Target, a Listeria protein containing a HicB-like antitoxin domain: MSDILLYPITIEQKGKRWVYHSSQFPEIKGSFLDLENVYLTVKEQLEKHLYHFFLNQESALPASWEKENEKVLIVAVSKKEILQKYGSTPVKKMVSIPSWLSYQAEKEGLSLSKVLQEAIKEKLNRNEGRK

Starting minibinder: NMVIIFGKKTPEGYNFILIVRDKETGETVVIRYPSKKGLSELRKLVERALTMSMEELEELKRELQ

Predicted starting complex, target first:
């Protein structure tokens, strides 16, 4: 099962700088003196963009090659690594619970966020096992 | 390993250049890879290159010459 996605990004050397852009990802553009910095920056930008699709349960767009005879940098990203890198970032969610339950949780010294994470994981496993 | 790939699409196919660097030592192997199938063929090579040692990469480079 393939986990690697490849995306071509157009590059051009202008003087001492490498300029990059992409018609597929218009927000990905810039320049650096060092091609390694171009690669690392584009990879990060692309990973964050693709994570947004994964978070919204949308399919990632297939790679769109630039024009013939244009030089491209082909950026390799891993869906697994993207999910691990950005999917562990905590998000704030507003929840309401009965006051008596909140009081009891406080008395017991429970971490509501930890308990919530554990409960969500448990329910996701139960749903996987159903059917 | 870090893998940086240049590519160019021509009427005859694709011309790829893979620059594979050991992140810890900085040792680098450059592999030229002409391809008729393009990204699908390249993906398989990239998956291999991400985990190969520099010695294995040099051997692969010789095989592809």
């Amino acid at each position: 099962m393939s986990d690697i996605l490849l995306y071509p990004i157009t590059i051009e050397q202008k003087g001492k700088r490498w300029v990059y852009h992409s018609s597929q990802f218009p927000e990905i553009k810039g320049s650096f003196l060092d091609l390694e910095n171009v690669y690392l920056t584009v990879k990060e930008q692309l990973e964050k963009h693709l994570y947004h699709f994964f978070l919204n349960q949308e399919s990632a767009l297939p790679a769109s090659w630039e024009k013939e005879n244009e030089k491209v940098l082909i950026v390799a990203v891993s869906k697994k690594e993207i999910l691990q890198k950005y999917g562990s970032t905590p998000v704030k969610k507003m929840v309401s619970i009965p006051s008596w339950l909140s009081y009891q949780a406080e008395k017991e010294g429970l971490s509501l966020s930890k308990v919530l994470q554990e409960a969500i994981k448990e329910k996701l496993n139960r749903n996987e096992g159903r059917k | 390993n870090m893998v940086i790939i240049f590519g160019k699409k021509t009427p005859e196919g694709y011309n790829f250049i893979l620059i594979v660097r050991d992140k810890e030592t900085g040792e680098t192997v450059v592999i030229r890879y002409p391809s008729k199938k393009g990204l699908s063929e390249l993906r398989k090579l990239v998956e291999r290159a991400l985990t190969m040692s520099m010695e294995e990469l040099e051997e692969l480079k010789r095989e592809l010459q």

All structures and outcomes here come from computer predictions rather than measurements.

## Candidate 1

How would V3I+K8I+K9R+Y14R change the starting binder's interaction with the target?

Prediction: It would weaken it greatly. In the starting design, our first baseline, binder V3 hydrogen-bonds through its backbone to target Y39, while binder K8, K9 and Y14 hold the target loop bearing W65, E68 and N69. The variant cannot be placed reliably, so the loss cannot be traced to any one edit.

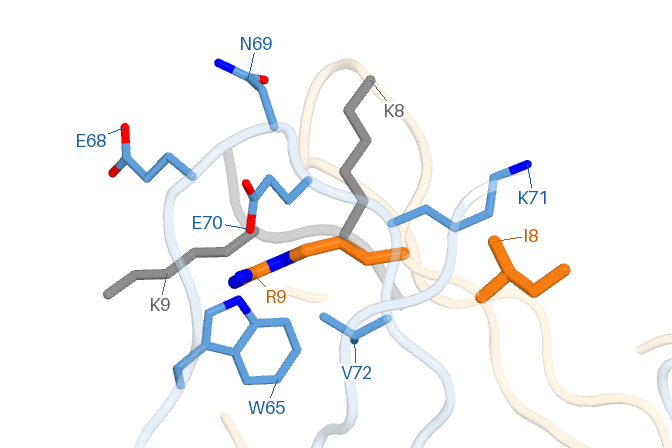
K9R and K8I laid onto the earlier pose near target W65, E68 and N69, with old side chains gray, new ones orange and target residues blue. Each close-up shows one of several predicted models, with close polar atoms joined by dashes; some don't hold up in repeat predictions, and the text doesn't count them.

## Candidate 2

Does the I4R variant bind less or more avidly than the baseline?

Prediction: More avidly. On the binder's first strand, arginine keeps isoleucine's packing against target Y39 and adds a salt bridge to target E36. That charge pair seems to outweigh the contacts binder M2 and V3 lose with the same helix. I4R joins the baseline.

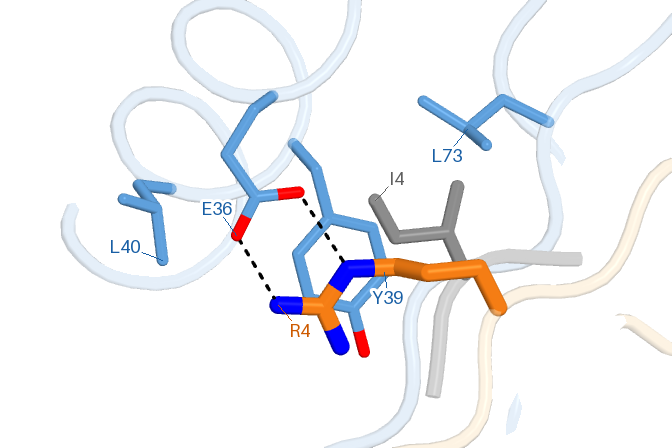
I4R beside target E36 and Y39.

## Candidate 3

Suppose we introduce R4K+G7K. Does binding drop?

Prediction: Yes, steeply. The variant finds no dependable placement. Binder G7 normally pairs its backbone with target V72, where a long side chain may not fit, but replacing binder R4 could also be responsible.

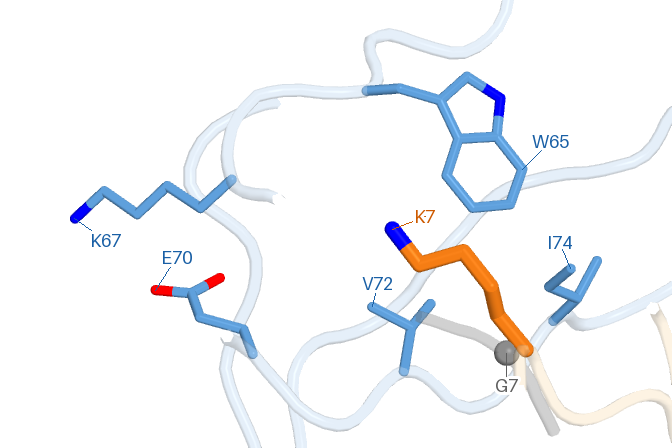
G7K near target W65, V72 and I74.

## Candidate 4

Does R4I+I5V+F16Y+A49V gain or lose affinity against the baseline?

Prediction: It loses affinity. Binder V5 and Y16 keep their predecessors' contacts, and position 49 stays off the interface. The likeliest cost is the lost salt bridge to target E36, even though binder M2 and V3 regain their contacts.

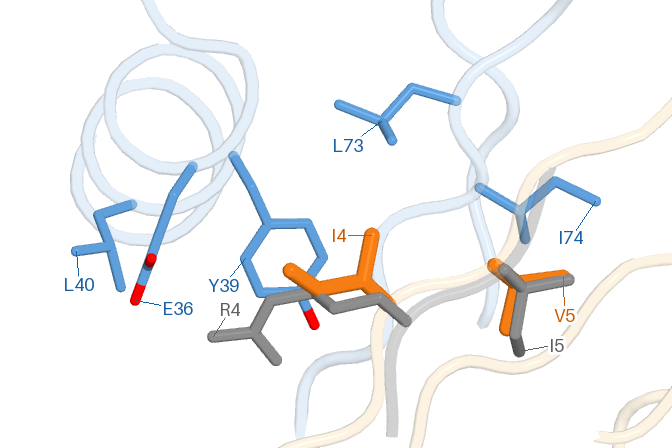
I5V and R4I with target E36, Y39 and I74.

## Candidate 5

What would R4L+Y14P do to the interaction?

Prediction: It would weaken it severely. Leucine lies against target Y39 and L73 but cannot pair with E36. Proline gives up the contact with target W65 and, lacking a backbone NH, may distort the binder's second strand. Binder L39 and L42 also lose packing.

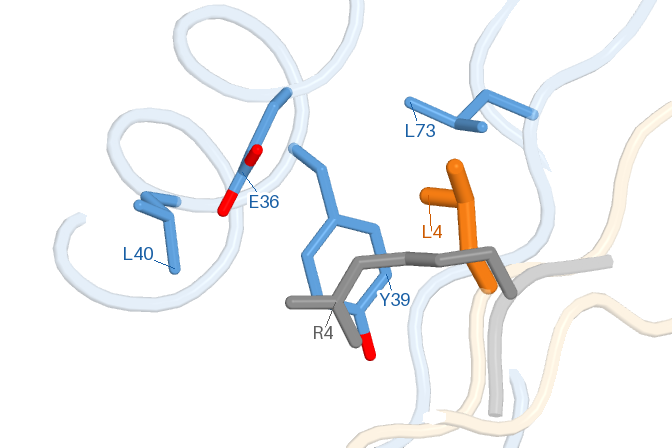
R4L among target E36, Y39 and L73.

## Candidate 6

Is V3A+R4Q+L39I+L42Q a more or less avid binder than the baseline?

Prediction: Far less avid. No trustworthy complex emerges. In the baseline, L39 and L42 of the binder's helix cover target L6 and I74. A polar glutamine may suit that greasy patch poorly, though position 4 loses its charge at the same time.

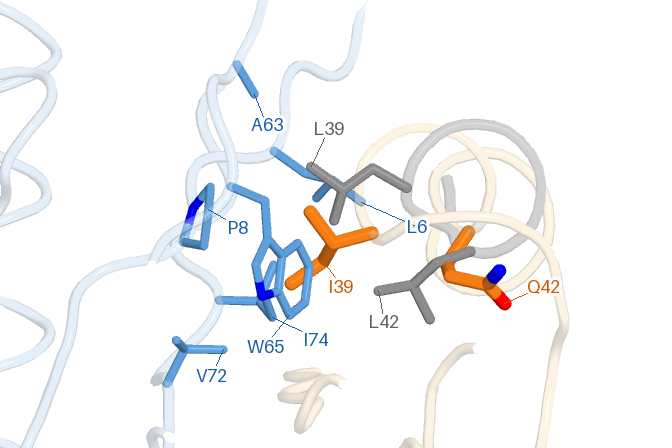
L39I and L42Q laid onto the earlier pose near target L6, W65 and I74.

## Candidate 7

Assume we make I5V+F6L. Does binding fall?

Prediction: No, it rises. Binder V5 retains the backbone pairing and packing with target I74. Binder L6 touches only target L73, whereas phenylalanine also reaches I11 and L35, and binder L39 slips off target I74. These thinner contacts do not explain the gain. Both edits enter the baseline.

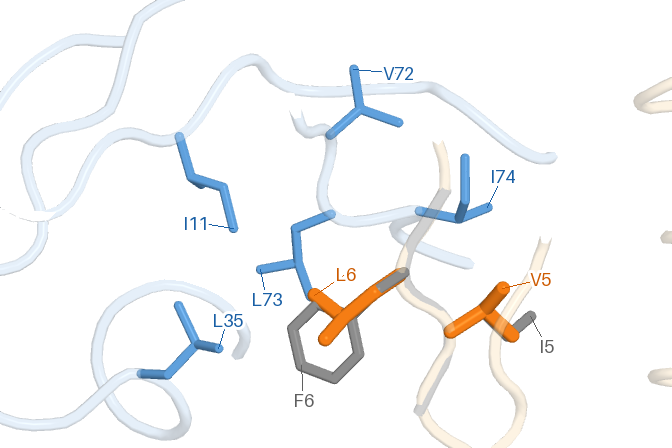
F6L and I5V with target I11, L35, L73 and I74.

## Candidate 8

Is affinity gained or lost with R4Y+L6Y+K8V+L39F?

Prediction: Much is lost. Binder Y6 still meets target L73, V8 adds target K71, and F39 spreads onto target P8, A63 and I74. Binder Y4, however, offers target E36 only a hydrogen bond. The lost charge or crowding by the rings may outweigh the extra packing.

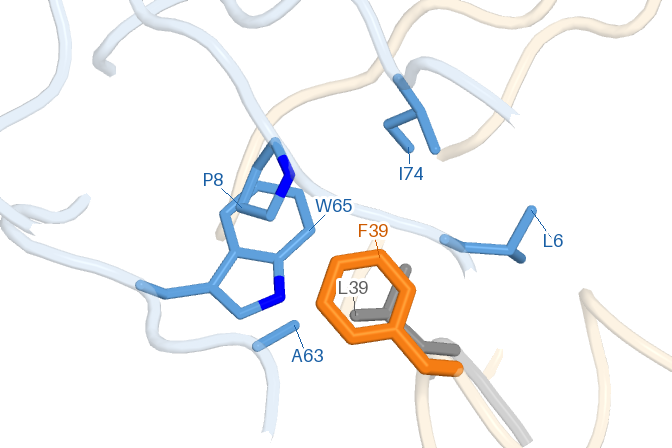
L39F among target L6, P8, A63, W65 and I74.

## Candidate 9

How would K8I alone affect the interaction?

Prediction: It would weaken it sharply. Lysine rests on target N69, while isoleucine only grazes E70 and K71. The binder's helix also loses contacts with target L6 and I74 and gains one with target I4, suggesting that the whole binder shifts.

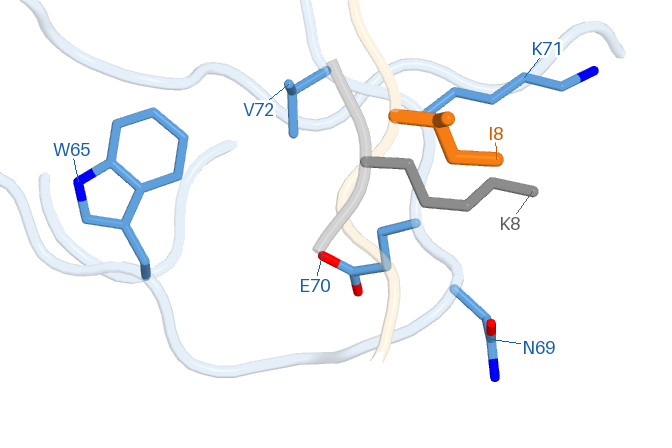
K8I near target N69, E70 and K71.

## Candidate 10

Does Y14M bind less or more tightly than the baseline?

Prediction: Much less tightly. Both side chains lie against target W65, so the contacts alone give no reason. A flat, rigid ring plausibly supports tryptophan better than flexible methionine does.

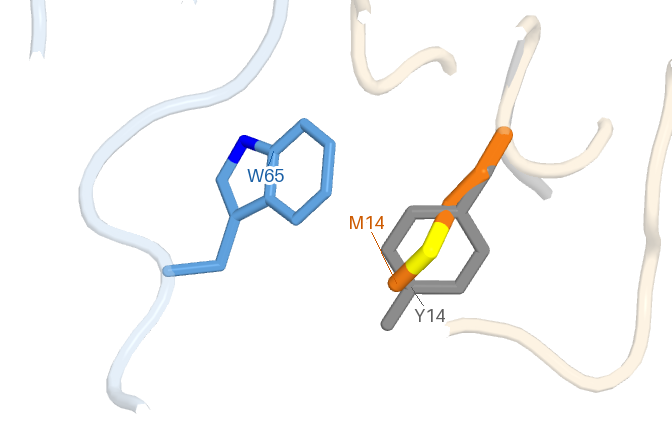
Y14M beside target W65.

## Candidate 11

Say we introduce R4I+P11K. Should binding drop?

Prediction: Yes, by a wide margin. Isoleucine keeps target Y39 but forfeits the salt bridge to E36, and in a binder loop, lysine loses proline's contact with target E68. Added contacts from binder M2 and V3 apparently cannot compensate.

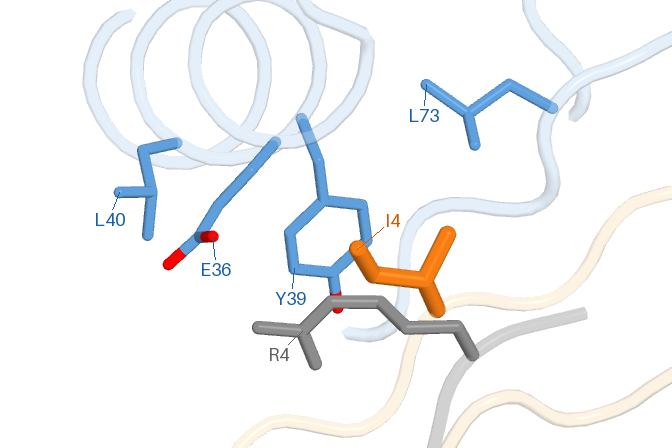
R4I with target E36, Y39 and L40.

## Candidate 12

Does M2L+R4K gain or lose affinity?

Prediction: It loses a great deal. Binder position 2 only brushes target E36 either way. Lysine still lies on target Y39 but forms no salt bridge, suggesting that arginine's reach and broad charged tip matter beyond the charge itself.

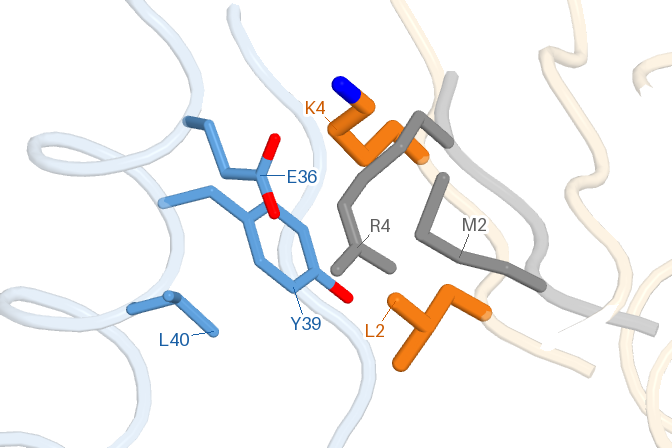
R4K and M2L near target E36 and Y39.

## Candidate 13

How would L6K alter the interaction?

Prediction: It would weaken it drastically. Binder L6 sits against target L73, and with lysine there the complex has no reliable arrangement. Burying a charge on this hydrophobic surface is probably costly.

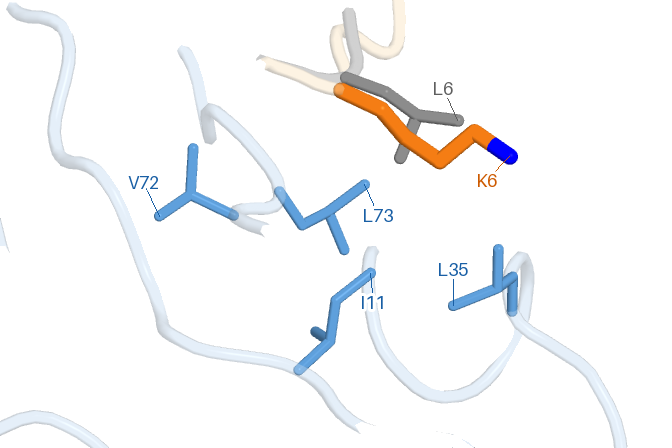
L6K near target I11, L35 and L73.

## Candidate 14

Does K8F+R43L hold the target less or more avidly than the baseline?

Prediction: Far less avidly. The edits replace binder K8, which touches target N69, and binder R43, which lies across target S2, I4 and L6. The variant's position is uncertain, and either edit could be the cause.

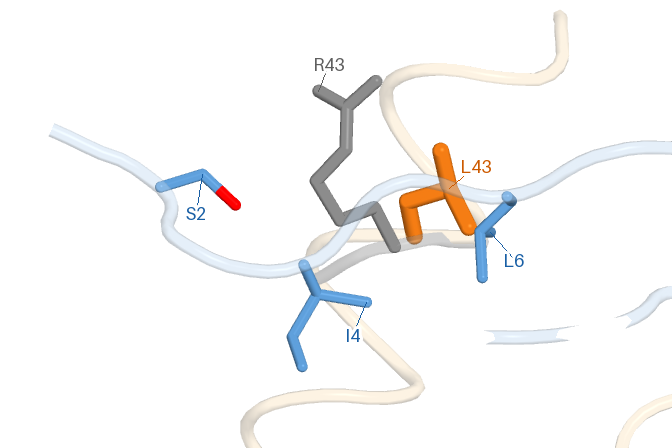
R43L laid onto the earlier pose near target S2, I4 and L6.

## Candidate 15

Suppose we make V5T. Does binding decline?

Prediction: Yes, steeply. Threonine resembles valine in shape and keeps both backbone pairing and packing with target I74. The likely penalty is a hydroxyl group where a methyl suits the nonpolar surroundings.

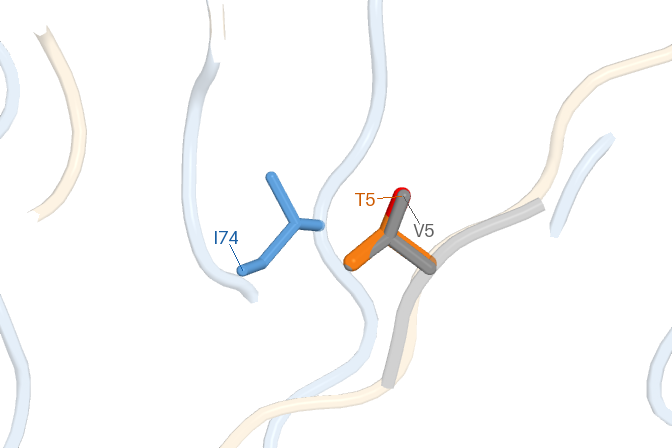
V5T beside target I74.

## Candidate 16

Is affinity gained or lost with M2Q+K8I+T28P+P34Y?

Prediction: It is gained. Binder I8 rests on target N69, as lysine does, and also on E70. Binder Q2 only skims target E36, and positions 28 and 34, on the third strand, make no lasting target contact. Since K8I alone fares badly, one or more of its companions must help, perhaps by adjusting the fold. All four pass into the baseline.

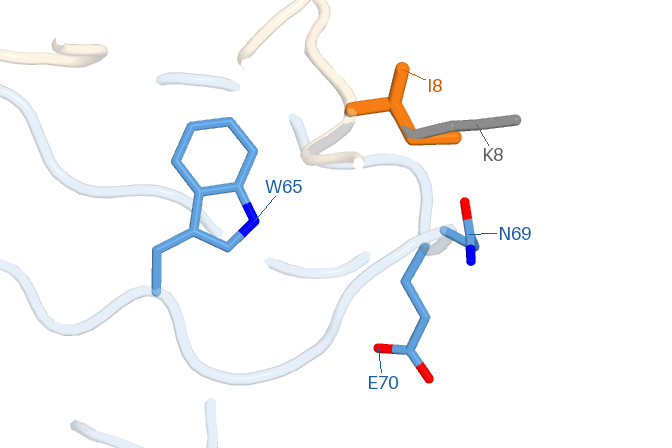
K8I with target W65, N69 and E70.

## Candidate 17

What would L39F+E47P do to the interaction?

Prediction: It would weaken it greatly. Phenylalanine adds target A63 and I74, but proline loses glutamate's hydrogen bond to target S2 and most of its contact with target I4. Binder R43 also stops packing against both, as might follow if proline disrupts the helix.

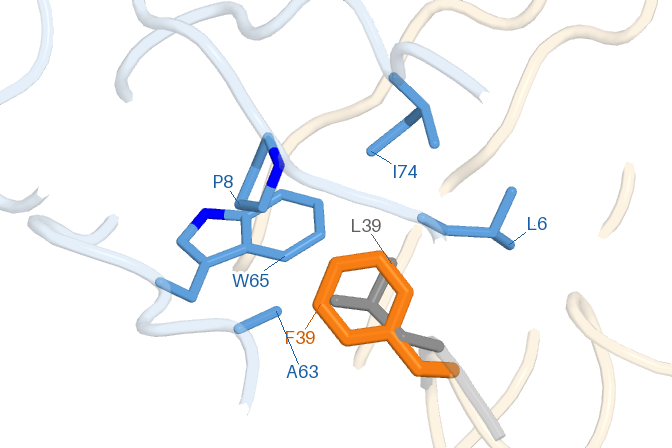
L39F near target P8, A63, W65 and I74.

## Candidate 18

Does E47V bind less or more tightly than the baseline?

Prediction: Less tightly. Valine still touches target I4 but cannot hydrogen-bond to S2, and it favors helices less than glutamate does. Either could outweigh binder L39's renewed contact with target I74.

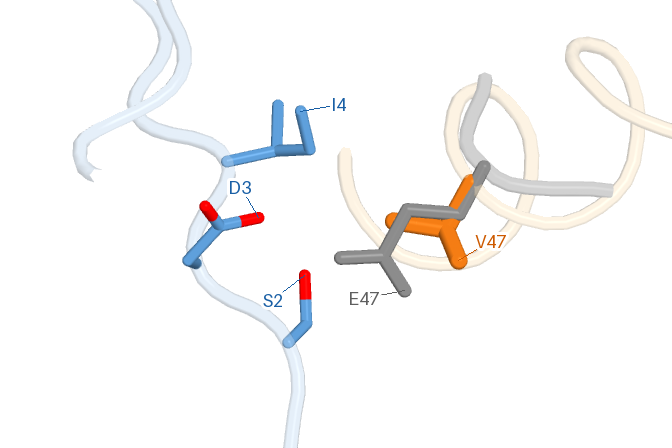
E47V beside target S2, D3 and I4.

## Candidate 19

Assume we introduce I8H+R43N. Does binding drop?

Prediction: Yes, it drops. Histidine gives up the packing on target N69 and E70, merely brushing the loop. Asparagine hydrogen-bonds to target S2 and the I4 backbone but packs only against target L6. Reduced packing at either site may explain the loss.

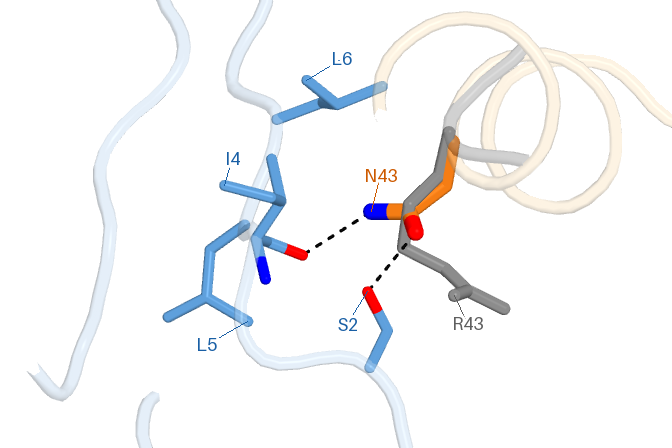
R43N near target S2, I4 and L6.

## What this target wants

The best design is candidate 16, which carries M2Q+I4R+I5V+F6L+K8I+T28P+P34Y and is predicted to bind far better than the start.

Its sequence: NQVRVLGIKTPEGYNFILIVRDKETGEPVVIRYYSKKGLSELRKLVERALTMSMEELEELKRELQ

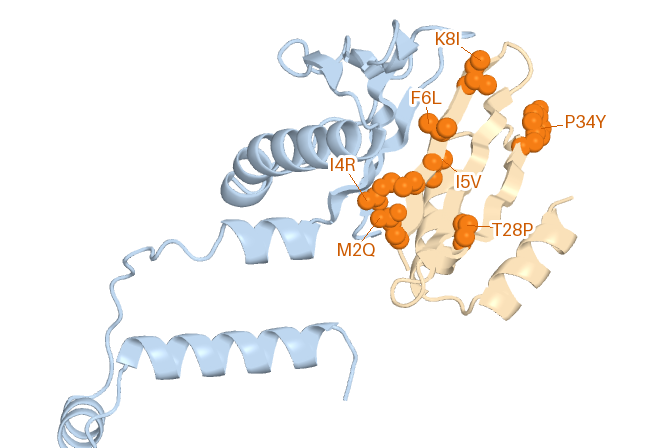
The final complex, with the target pale blue, the binder pale orange and side chains that differ from the start as orange spheres.

The predictions favor a binder strand whose positions 5 and 7 pair backbone to backbone with target I74 and V72. Along it, they prefer arginine at 4 for target E36 and Y39, and nonpolar side chains at 5 and 6 for target I74 and L73. Glycine stays at 7, though its role is never tested alone.

The target loop from W65 to E70 is held by binder I8, K9, P11, Y14 and F16. Tyrosine is favored over methionine at 14, and isoleucine at 8 does well only alongside the other edits of candidate 16. On the binder's helix, leucines at 39 and 42 cover the hydrophobic patch around target L6, while long polar side chains at 43 and 47 both hydrogen-bond to target S2 and pack against target I4.

The predictions argue against replacing binder R4, putting polarity at 5 or charge at 6, or placing valine at 47. Prolines at 14 or 47 and phenylalanine at 39 also look unfavorable, though they appear only in combinations. Extra contacts alone do not ensure stronger predicted binding.